Interviewer: This site mixes nonpolar patches with charged side chains along several helices and loops, so a binder has to cover the former while accommodating the latter. The target is a 3-hydroxyisobutyrate dehydrogenase-like NAD-binding domain-containing protein from leotiomyceta, possibly just one domain of it.

Target sequence: MGRKILRVGPEPYQVLLLKTTSNFLMAGLMELVAEAHVLAEKTGLGSAPLEELLKENFGPVIYTDSIRMTTGVYAPPIGEKPWSEVGLAIKDVGHDVEMAEQCGCSLPAGELALRHLKQAKLWGDKEGRSLDSTSVYGIVREEAGLDFETDLVKEKCRSRKD

Starting nanobody, our initial template: QVQLVESGGGLAKPGGSLRLSCVATGTINLIIIMGWYRQAPGKDRELVAEILYSGGTNYADSVKGRFTISRDDAKNAVYLQMSDLKSEDTAVYYCNILQLTPGGSFGGYDNYWGQGTRVTVSS

In silico complex, binder last:
């Protein structure tokens, strides 16, 4: 059972609109959490104190996004399935951006997250790996001069080969 | 779908000890928080202790130094060692877990609660 489904009015289009609005929001939150973790690493603060703050002050959506990044869920080893395959997020956020354009508004935060999701998908395809939607973290890491994979992810991948 | 099976509650004297156990069964993914809450008659449910995936722990001020939480990830179990029990510790104790759930474009999480185990501390 995933996220609690909001009860909305009787019309199917209202349910779709509400879900669509939440989709780019979810992707944007993942982008922000990824940026925060990269900043924490680059400043020497580290991921652990940041993640504790996220648990205490930002609630379970942000905290669980953080955990998926810091535990390596964002980049499963070859042969392992992601929790939420990145291609699904690309499709849904892409729909949000298209809908916003048709309605005459823009989603700059969503567009940034979408770009990073697409880059993560490309990275995974080159590596033969199915990545999680939180794999934007790997792209944000690379943009900051870090490896896509954290040391933990590298260790998990090495253990799989053994 | 997760079920939590609690045990170890019962009657204790002041200054005594009890050990609560909770085992999660069913579809287990990554359990990120395991914890114990309690509810005394006429009061709101309160957090007693929790233990995070990282090993970090949090305790209510009223139980610090007397209670110890631990988890066994191989058994999907959480334990509460209660020492130096006081009458104020009398309550129904509930096990709670939060775990990640796969699926959809962005994933999710779920909370699960046990049915509760009664702890009574009386002279």
């Amino acid at each position: 059972m995933g996220r609690k489904i909001l009860r909305v009015g009787p019309e199917p289009y209202q349910v779709l609109l509400l879900k669509t609005t939440s989709n780019f929001l979810m992707a944007g939150l993942m982008e922000l959490v990824a940026e925060a973790h990269v900043l924490a690493e680059k400043t020497g603060l580290g991921s652990a104190p940041l993640e504790e703050l996220l648990k205490e002050n930002f609630g379970p959506v942000i905290y669980t996004d953080s955990i998926r990044m810091t535990t390596g869920v964002y980049a499963p080893p070859i042969g392992e399935k992601p929790w939420s395959e990145v291609g699904l997020a690309i499709k849904d956020v892409g729909h949000d951006v298209e809908m916003a354009e048709q309605c005459g508004c823009s989603l700059p935060a969503g567009e940034l997250a979408l770009r990073h999701l697409k880059q993560a998908k490309l990275w995974g395809d080159k590596e033969g790996r199915s990545l999680d939607s939180t794999s934007v973290y790997g792209i944000v890491r690379e943009e900051a001069g870090l490896d896509f994979e954290t040391d933990l992810v590298k260790e998990k991948c090495r253990s799989r080969k053994d | 779908q997760v079920q939590l099976v609690e045990s170890g509650g019962g009657l204790a004297k002041p200054g005594g000890s009890l050990r609560l156990s909770c085992v999660a069964t069913g579809t287990i993914n990554l359990i990120i928080i395991m914890g114990w809450y309690r509810q005394a008659p006429g009061k709101d449910r309160e957090l007693v202790a929790e233990i995070l995936y990282s090993g970090g722990t949090n305790y209510a001020d009223s139980v610090k130094g007397r209670f110890t939480i631990s988890r066994d990830d191989a058994k999907n179990a959480v334990y509460l060692q209660m020492s130096d029990l006081k009458s104020e510790d009398t309550a129904v104790y509930y096990c709670n877990i939060l775990q990640l759930t796969p699926g959809g474009s962005f994933g999710g999480y779920d909370n699960y609660w046990g049915q509760g185990t009664r702890v009574t501390v009386s002279s």

Designer: Numbering runs sequentially along each chain, with no antibody scheme. None of these binders has been made or tested; structures and outcomes alike are computed.

Interviewer: How does F106N bind compared with the template?

Designer: Far more weakly, by prediction, with no reliable pose. Phe106, in CDR3, nestles among the target's Asn23, Met26, Ala27, Met30, Ala89 and Val93. A small polar amide probably cannot fill that mostly nonpolar pocket.

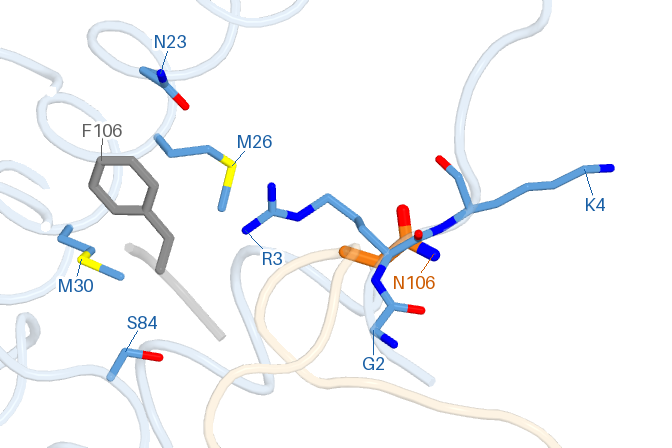
F106N on the template's pose near target Asn23, Met26 and Met30, with the old side chain gray, the new one orange and target residues blue. Throughout, dashed lines are the polar contacts of just the one model drawn; the description keeps to bonds found in a majority of the models.

Interviewer: Does binding survive G103Q+G104D+S105Y+D110Y intact?

Designer: No, predicted binding falls sharply and the pose becomes uncertain. In the template's CDR3, Gly103 hydrogen-bonds through its backbone to target Trp83 and Ser84, and Ser105 bonds to target Leu88, Asp92 and Ser133. Gly104 only grazes the target, and Asp110 has no steady contact. Added bulk may disrupt the loop, but no single edit can be blamed.

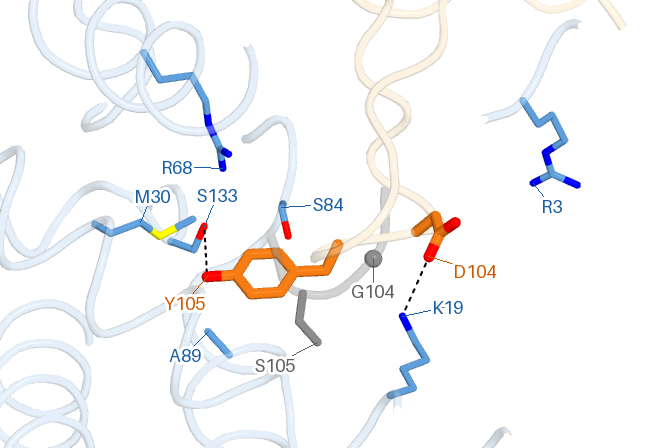
S105Y and G104D near target Arg68, Ser84, Ala89 and Ser133.

Interviewer: Would ordering G107L give me a better binder?

Designer: No, a much worse one is expected, with no dependable placement. The backbone of Gly107, in CDR3, hydrogen-bonds to target Arg3 and Ser84. Such a close approach may leave no room for leucine.

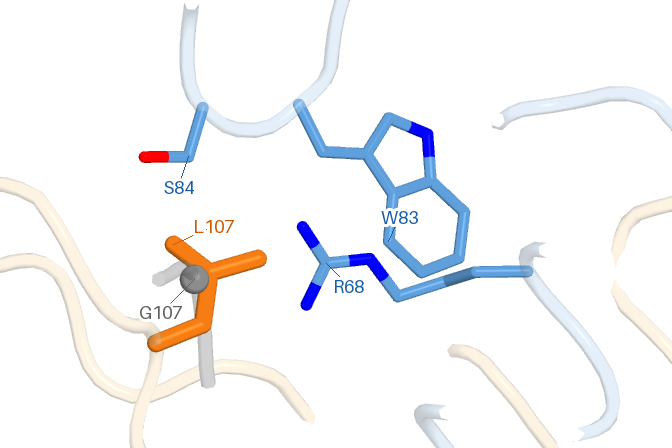
G107L beside target Arg68, Trp83 and Ser84.

Interviewer: Which binds more tightly, G108S or the template?

Designer: The template, by a wide predicted margin; the mutant finds no convincing pose. Gly108 only brushes target Arg3 and Arg68, so contacts explain little. CDR3 may need a backbone bend here that suits glycine.

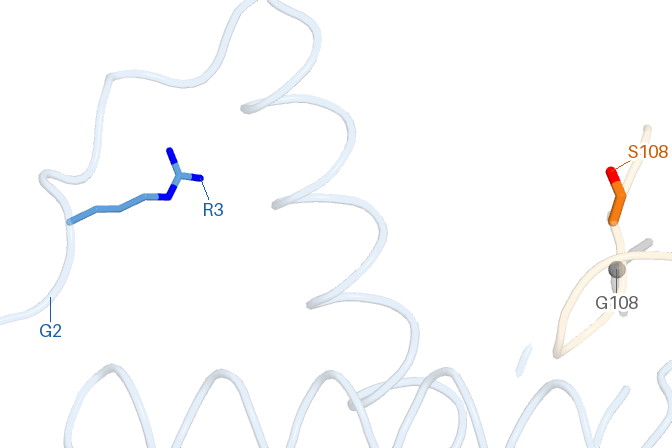
G108S near target Gly2 and Arg3.

Interviewer: Does G107Y gain or lose affinity?

Designer: It loses a great deal of predicted affinity, and its position is unresolved. Tyrosine offers a ring and a hydroxyl, but probably crowds the spot where glycine's backbone meets target Arg3 and Ser84.

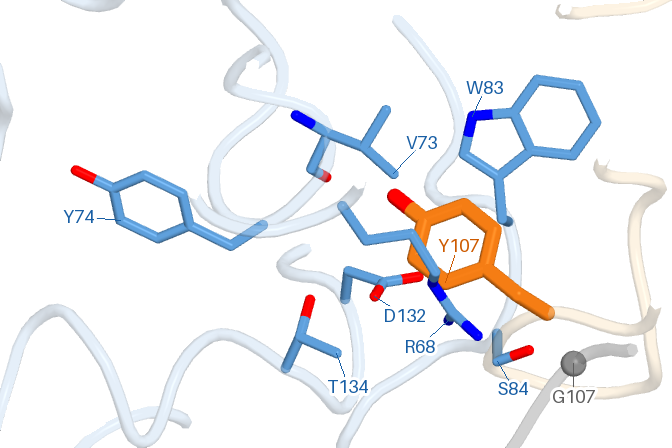
G107Y on the template's pose, near target Arg68, Trp83 and Ser84.

Interviewer: Describe how E50D binds relative to the template.

Designer: More weakly, in the model. Glu50, in CDR2, forms a salt bridge with target Lys55 and lies near the like-charged Glu56. Aspartate keeps the bridge and avoids that neighbor. Some contacts form elsewhere, but binder Ile32, Tyr53 and Leu100 lose their packing against target Tyr63, Thr71 and Thr64, respectively. Perhaps the shorter side chain holds the bridge at the expense of the surrounding fit.

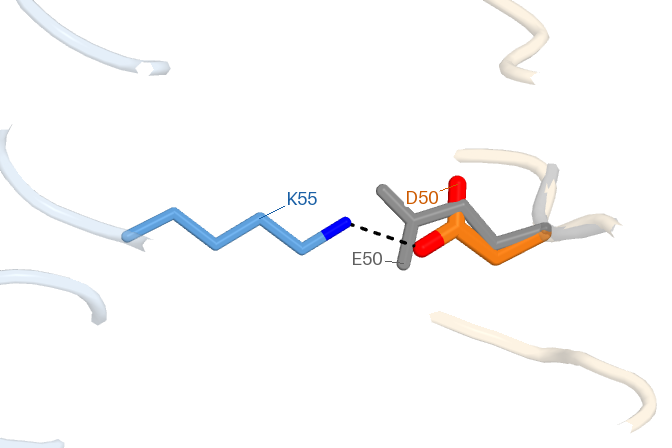
E50D and target Lys55, with the old binder laid onto the new pose.

Interviewer: Does binding come through I33F intact?

Designer: No, it is predicted to weaken greatly, leaving no trustworthy pose. Ile33, in CDR1, rests against target Lys55 and Tyr63. Phenylalanine is also nonpolar, but its broad ring may not fit there.

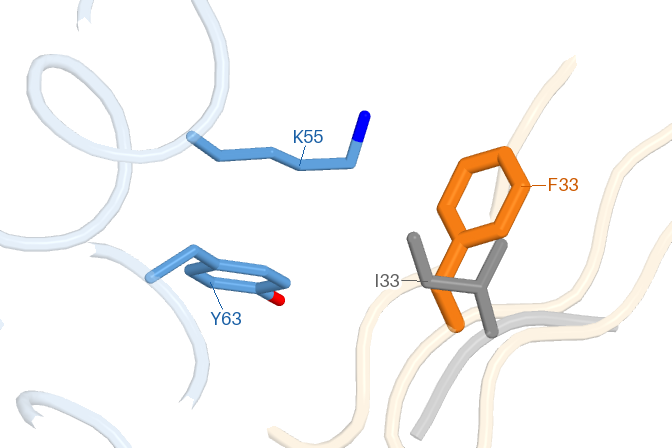
I33F beside target Lys55 and Tyr63.

Interviewer: Would L100H+T101N+F106H+G107A be a better binder to order?

Designer: No, a far worse one by prediction, without a settled pose. In the template's CDR3, Leu100 lies against target Thr64 and Arg68, while Thr101 skims Trp83. The mutant makes both Leu100 and the pocket-filling Phe106 more polar and gives Gly107 a side chain. Any of these could contribute.

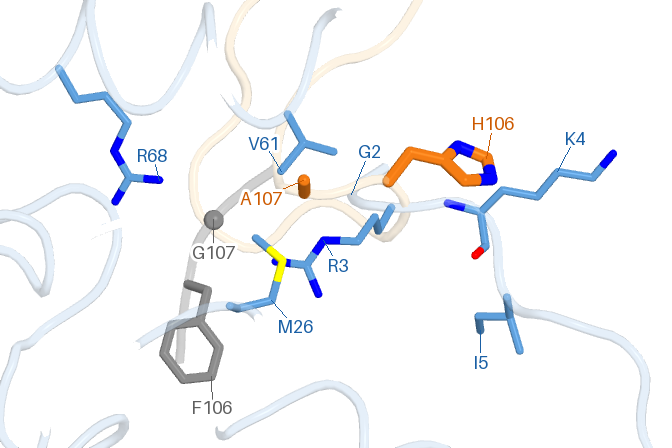
F106H and G107A on the template's pose, near target Arg3, Met26 and Arg68.

Interviewer: Between F106T and the template, which binds more tightly?

Designer: The template is predicted to. Threonine keeps the backbone hydrogen bond to target Arg68 and adds one to Ser84, but within the pocket it packs only against Met26. Neighboring hydrogen bonds rearrange too. As with asparagine, I infer that a small polar residue leaves the pocket underfilled.

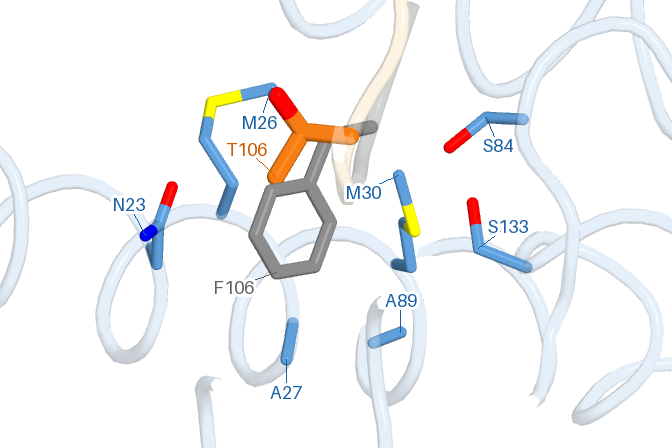
F106T among target Asn23, Met26, Ala27, Met30 and Ala89.

Interviewer: Tell me whether L52I+Y53N+L98F+G103E gains or loses affinity.

Designer: Predicted affinity drops steeply, and no clear pose emerges. In the template's CDR2, Leu52 touches target Lys55 and Tyr53 touches Thr71. In CDR3, Leu98 grazes target Pro60 and Thr64. Replacing Gly103 might disturb its backbone bonds to target Trp83 and Ser84, but the edits cannot be separated.

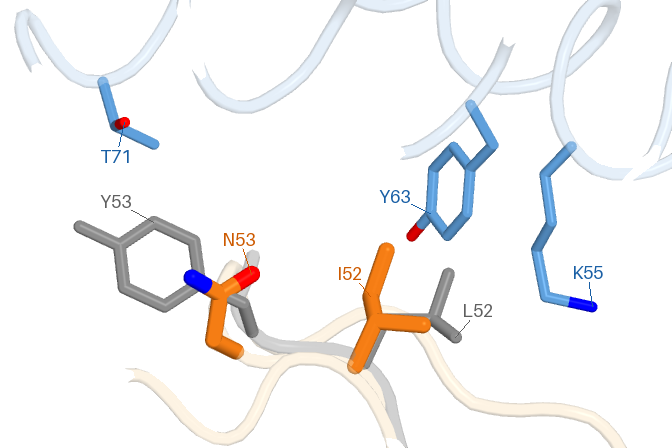
Y53N and L52I on the template's pose, near target Lys55, Tyr63 and Thr71.

Interviewer: How does G107H compare with the template?

Designer: Its modelled binding is much weaker, with no credible pose. Histidine, leucine and tyrosine differ chemically yet fare alike, suggesting that glycine's small size or backbone freedom matters beside target Arg3 and Ser84.

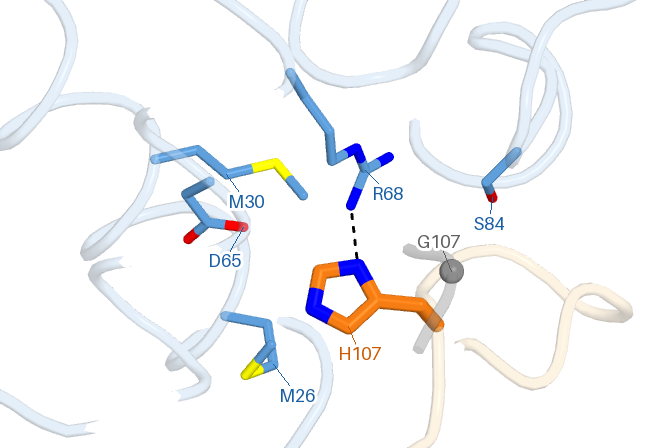
G107H near target Asp65, Arg68 and Ser84.

Interviewer: Does binding survive P102L?

Designer: No, it weakens severely in the prediction, and the placement is uncertain. Pro102, in CDR3, sits against target Trp83. Leucine keeps the nonpolar character but gives up the ring that restrains the backbone, which may help shape this loop.

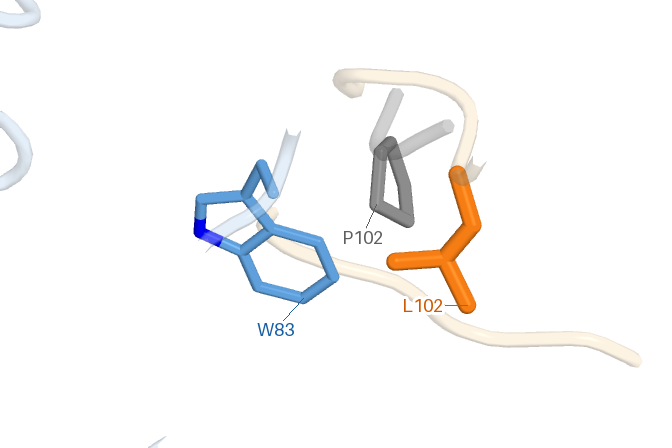
P102L beside target Trp83.

Interviewer: Would ordering I32V give me a better binder?

Designer: Yes, a better one is predicted, and it becomes the template. Ile32, in CDR1, touches target Tyr63 and Ile67; valine retains only Ile67. Removing a methylene might ease the fit, though the contacts alone don't explain the gain.

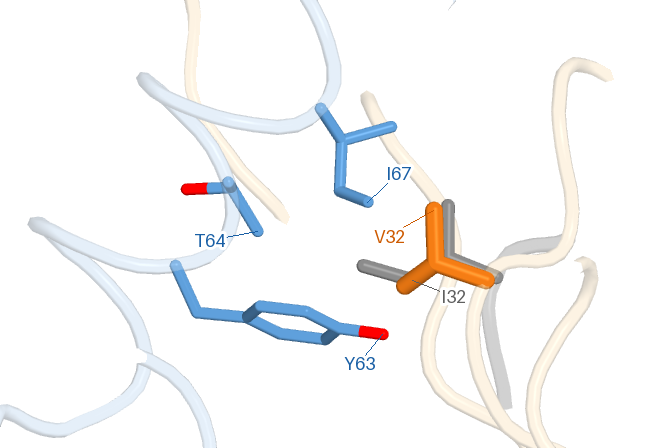
I32V near target Tyr63, Thr64 and Ile67.

Interviewer: Which binds more tightly, L30R or this template?

Designer: The mutant, by prediction, so it becomes the template and carries I32V along. Leu30, in CDR1, lies against target Trp83. Arginine preserves that packing and adds a hydrogen bond to target Thr71. Its long chain and polar tip apparently suit this mixed surface, despite the nearby positive charge of target Lys156.

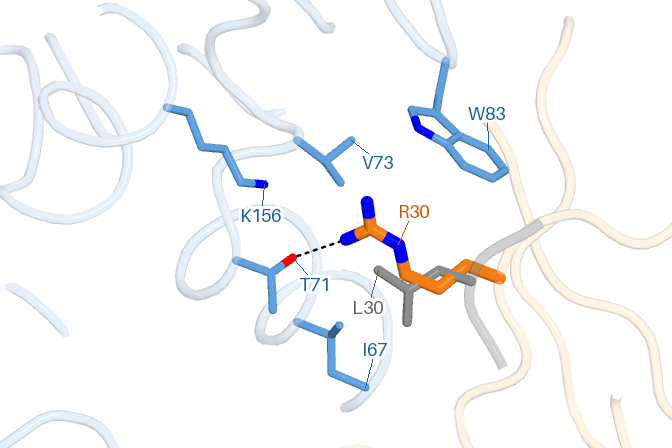
L30R near target Thr71, Trp83 and Lys156.

Interviewer: Does L52I+Y53H+S54N+G56R gain or lose affinity?

Designer: It gains predicted affinity, and these CDR2 edits join the template. The pose shifts. Position 52 moves from target Lys55 to Ile67. Tyr53 contacts target Glu51, Ile67 and Thr71 beforehand, whereas His53 hydrogen-bonds to Thr71 and packs against Trp83. Positions 54 and 56 previously lack steady contacts; now Asn54 touches target Thr71, and Arg56 forms a salt bridge with Glu51 and a hydrogen bond with Tyr63.

Binder Val32 and Ile33 also gain packing, while Asn29 leaves target Trp83 and Arg30 loses its bond to Thr71. The broader CDR2 contact plausibly helps, but no edit can claim the credit alone.

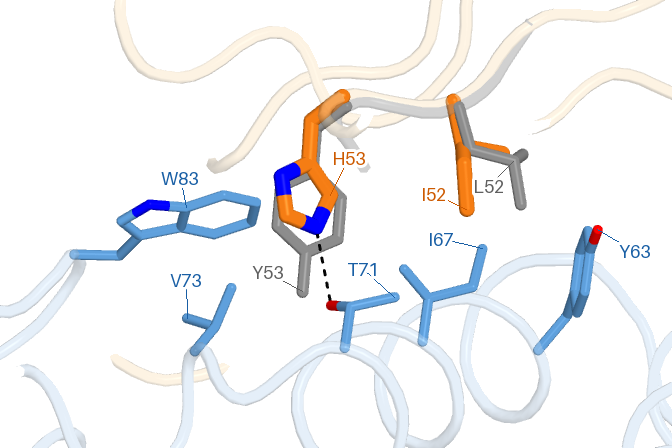
Y53H and L52I near target Tyr63, Ile67, Thr71 and Trp83, with the old binder laid onto the new pose.

Interviewer: Which design is best overall?

Designer: The one carrying L30R+I32V+L52I+Y53H+S54N+G56R. It is predicted to bind far better than the starting nanobody, with a confidently modelled interface.

Its sequence is: QVQLVESGGGLAKPGGSLRLSCVATGTINRIVIMGWYRQAPGKDRELVAEIIHNGRTNYADSVKGRFTISRDDAKNAVYLQMSDLKSEDTAVYYCNILQLTPGGSFGGYDNYWGQGTRVTVSS

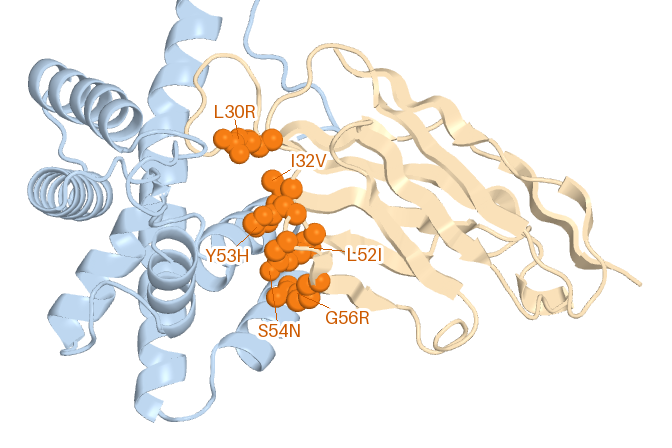
The final complex, with the target pale blue, the binder pale orange and side chains that differ from the start as orange spheres.

Interviewer: What does this target want from a binder?

Designer: The predictions favor a large nonpolar ring at binder position 106, filling the pocket around target Met26, Met30 and Val93, with Pro102, Gly107 and Gly108 preserved around it. Also in CDR3, Tyr109 lies along target Val61 and Thr64 and hydrogen-bonds to Asp65 and Arg68, though no mutant probes it.

They favor compact branched side chains at binder positions 32 and 33 against target Ile67, arginine at 30 against Trp83, and glutamate at 50 paired with Lys55. Ile52, His53, Asn54 and Arg56 are supported as a group, spanning the target from Glu51 to Trp83.

They argue against small polar residues at 106, bulk at 107, even serine at 108, leucine at 102, phenylalanine at 33 and a shorter acid at 50.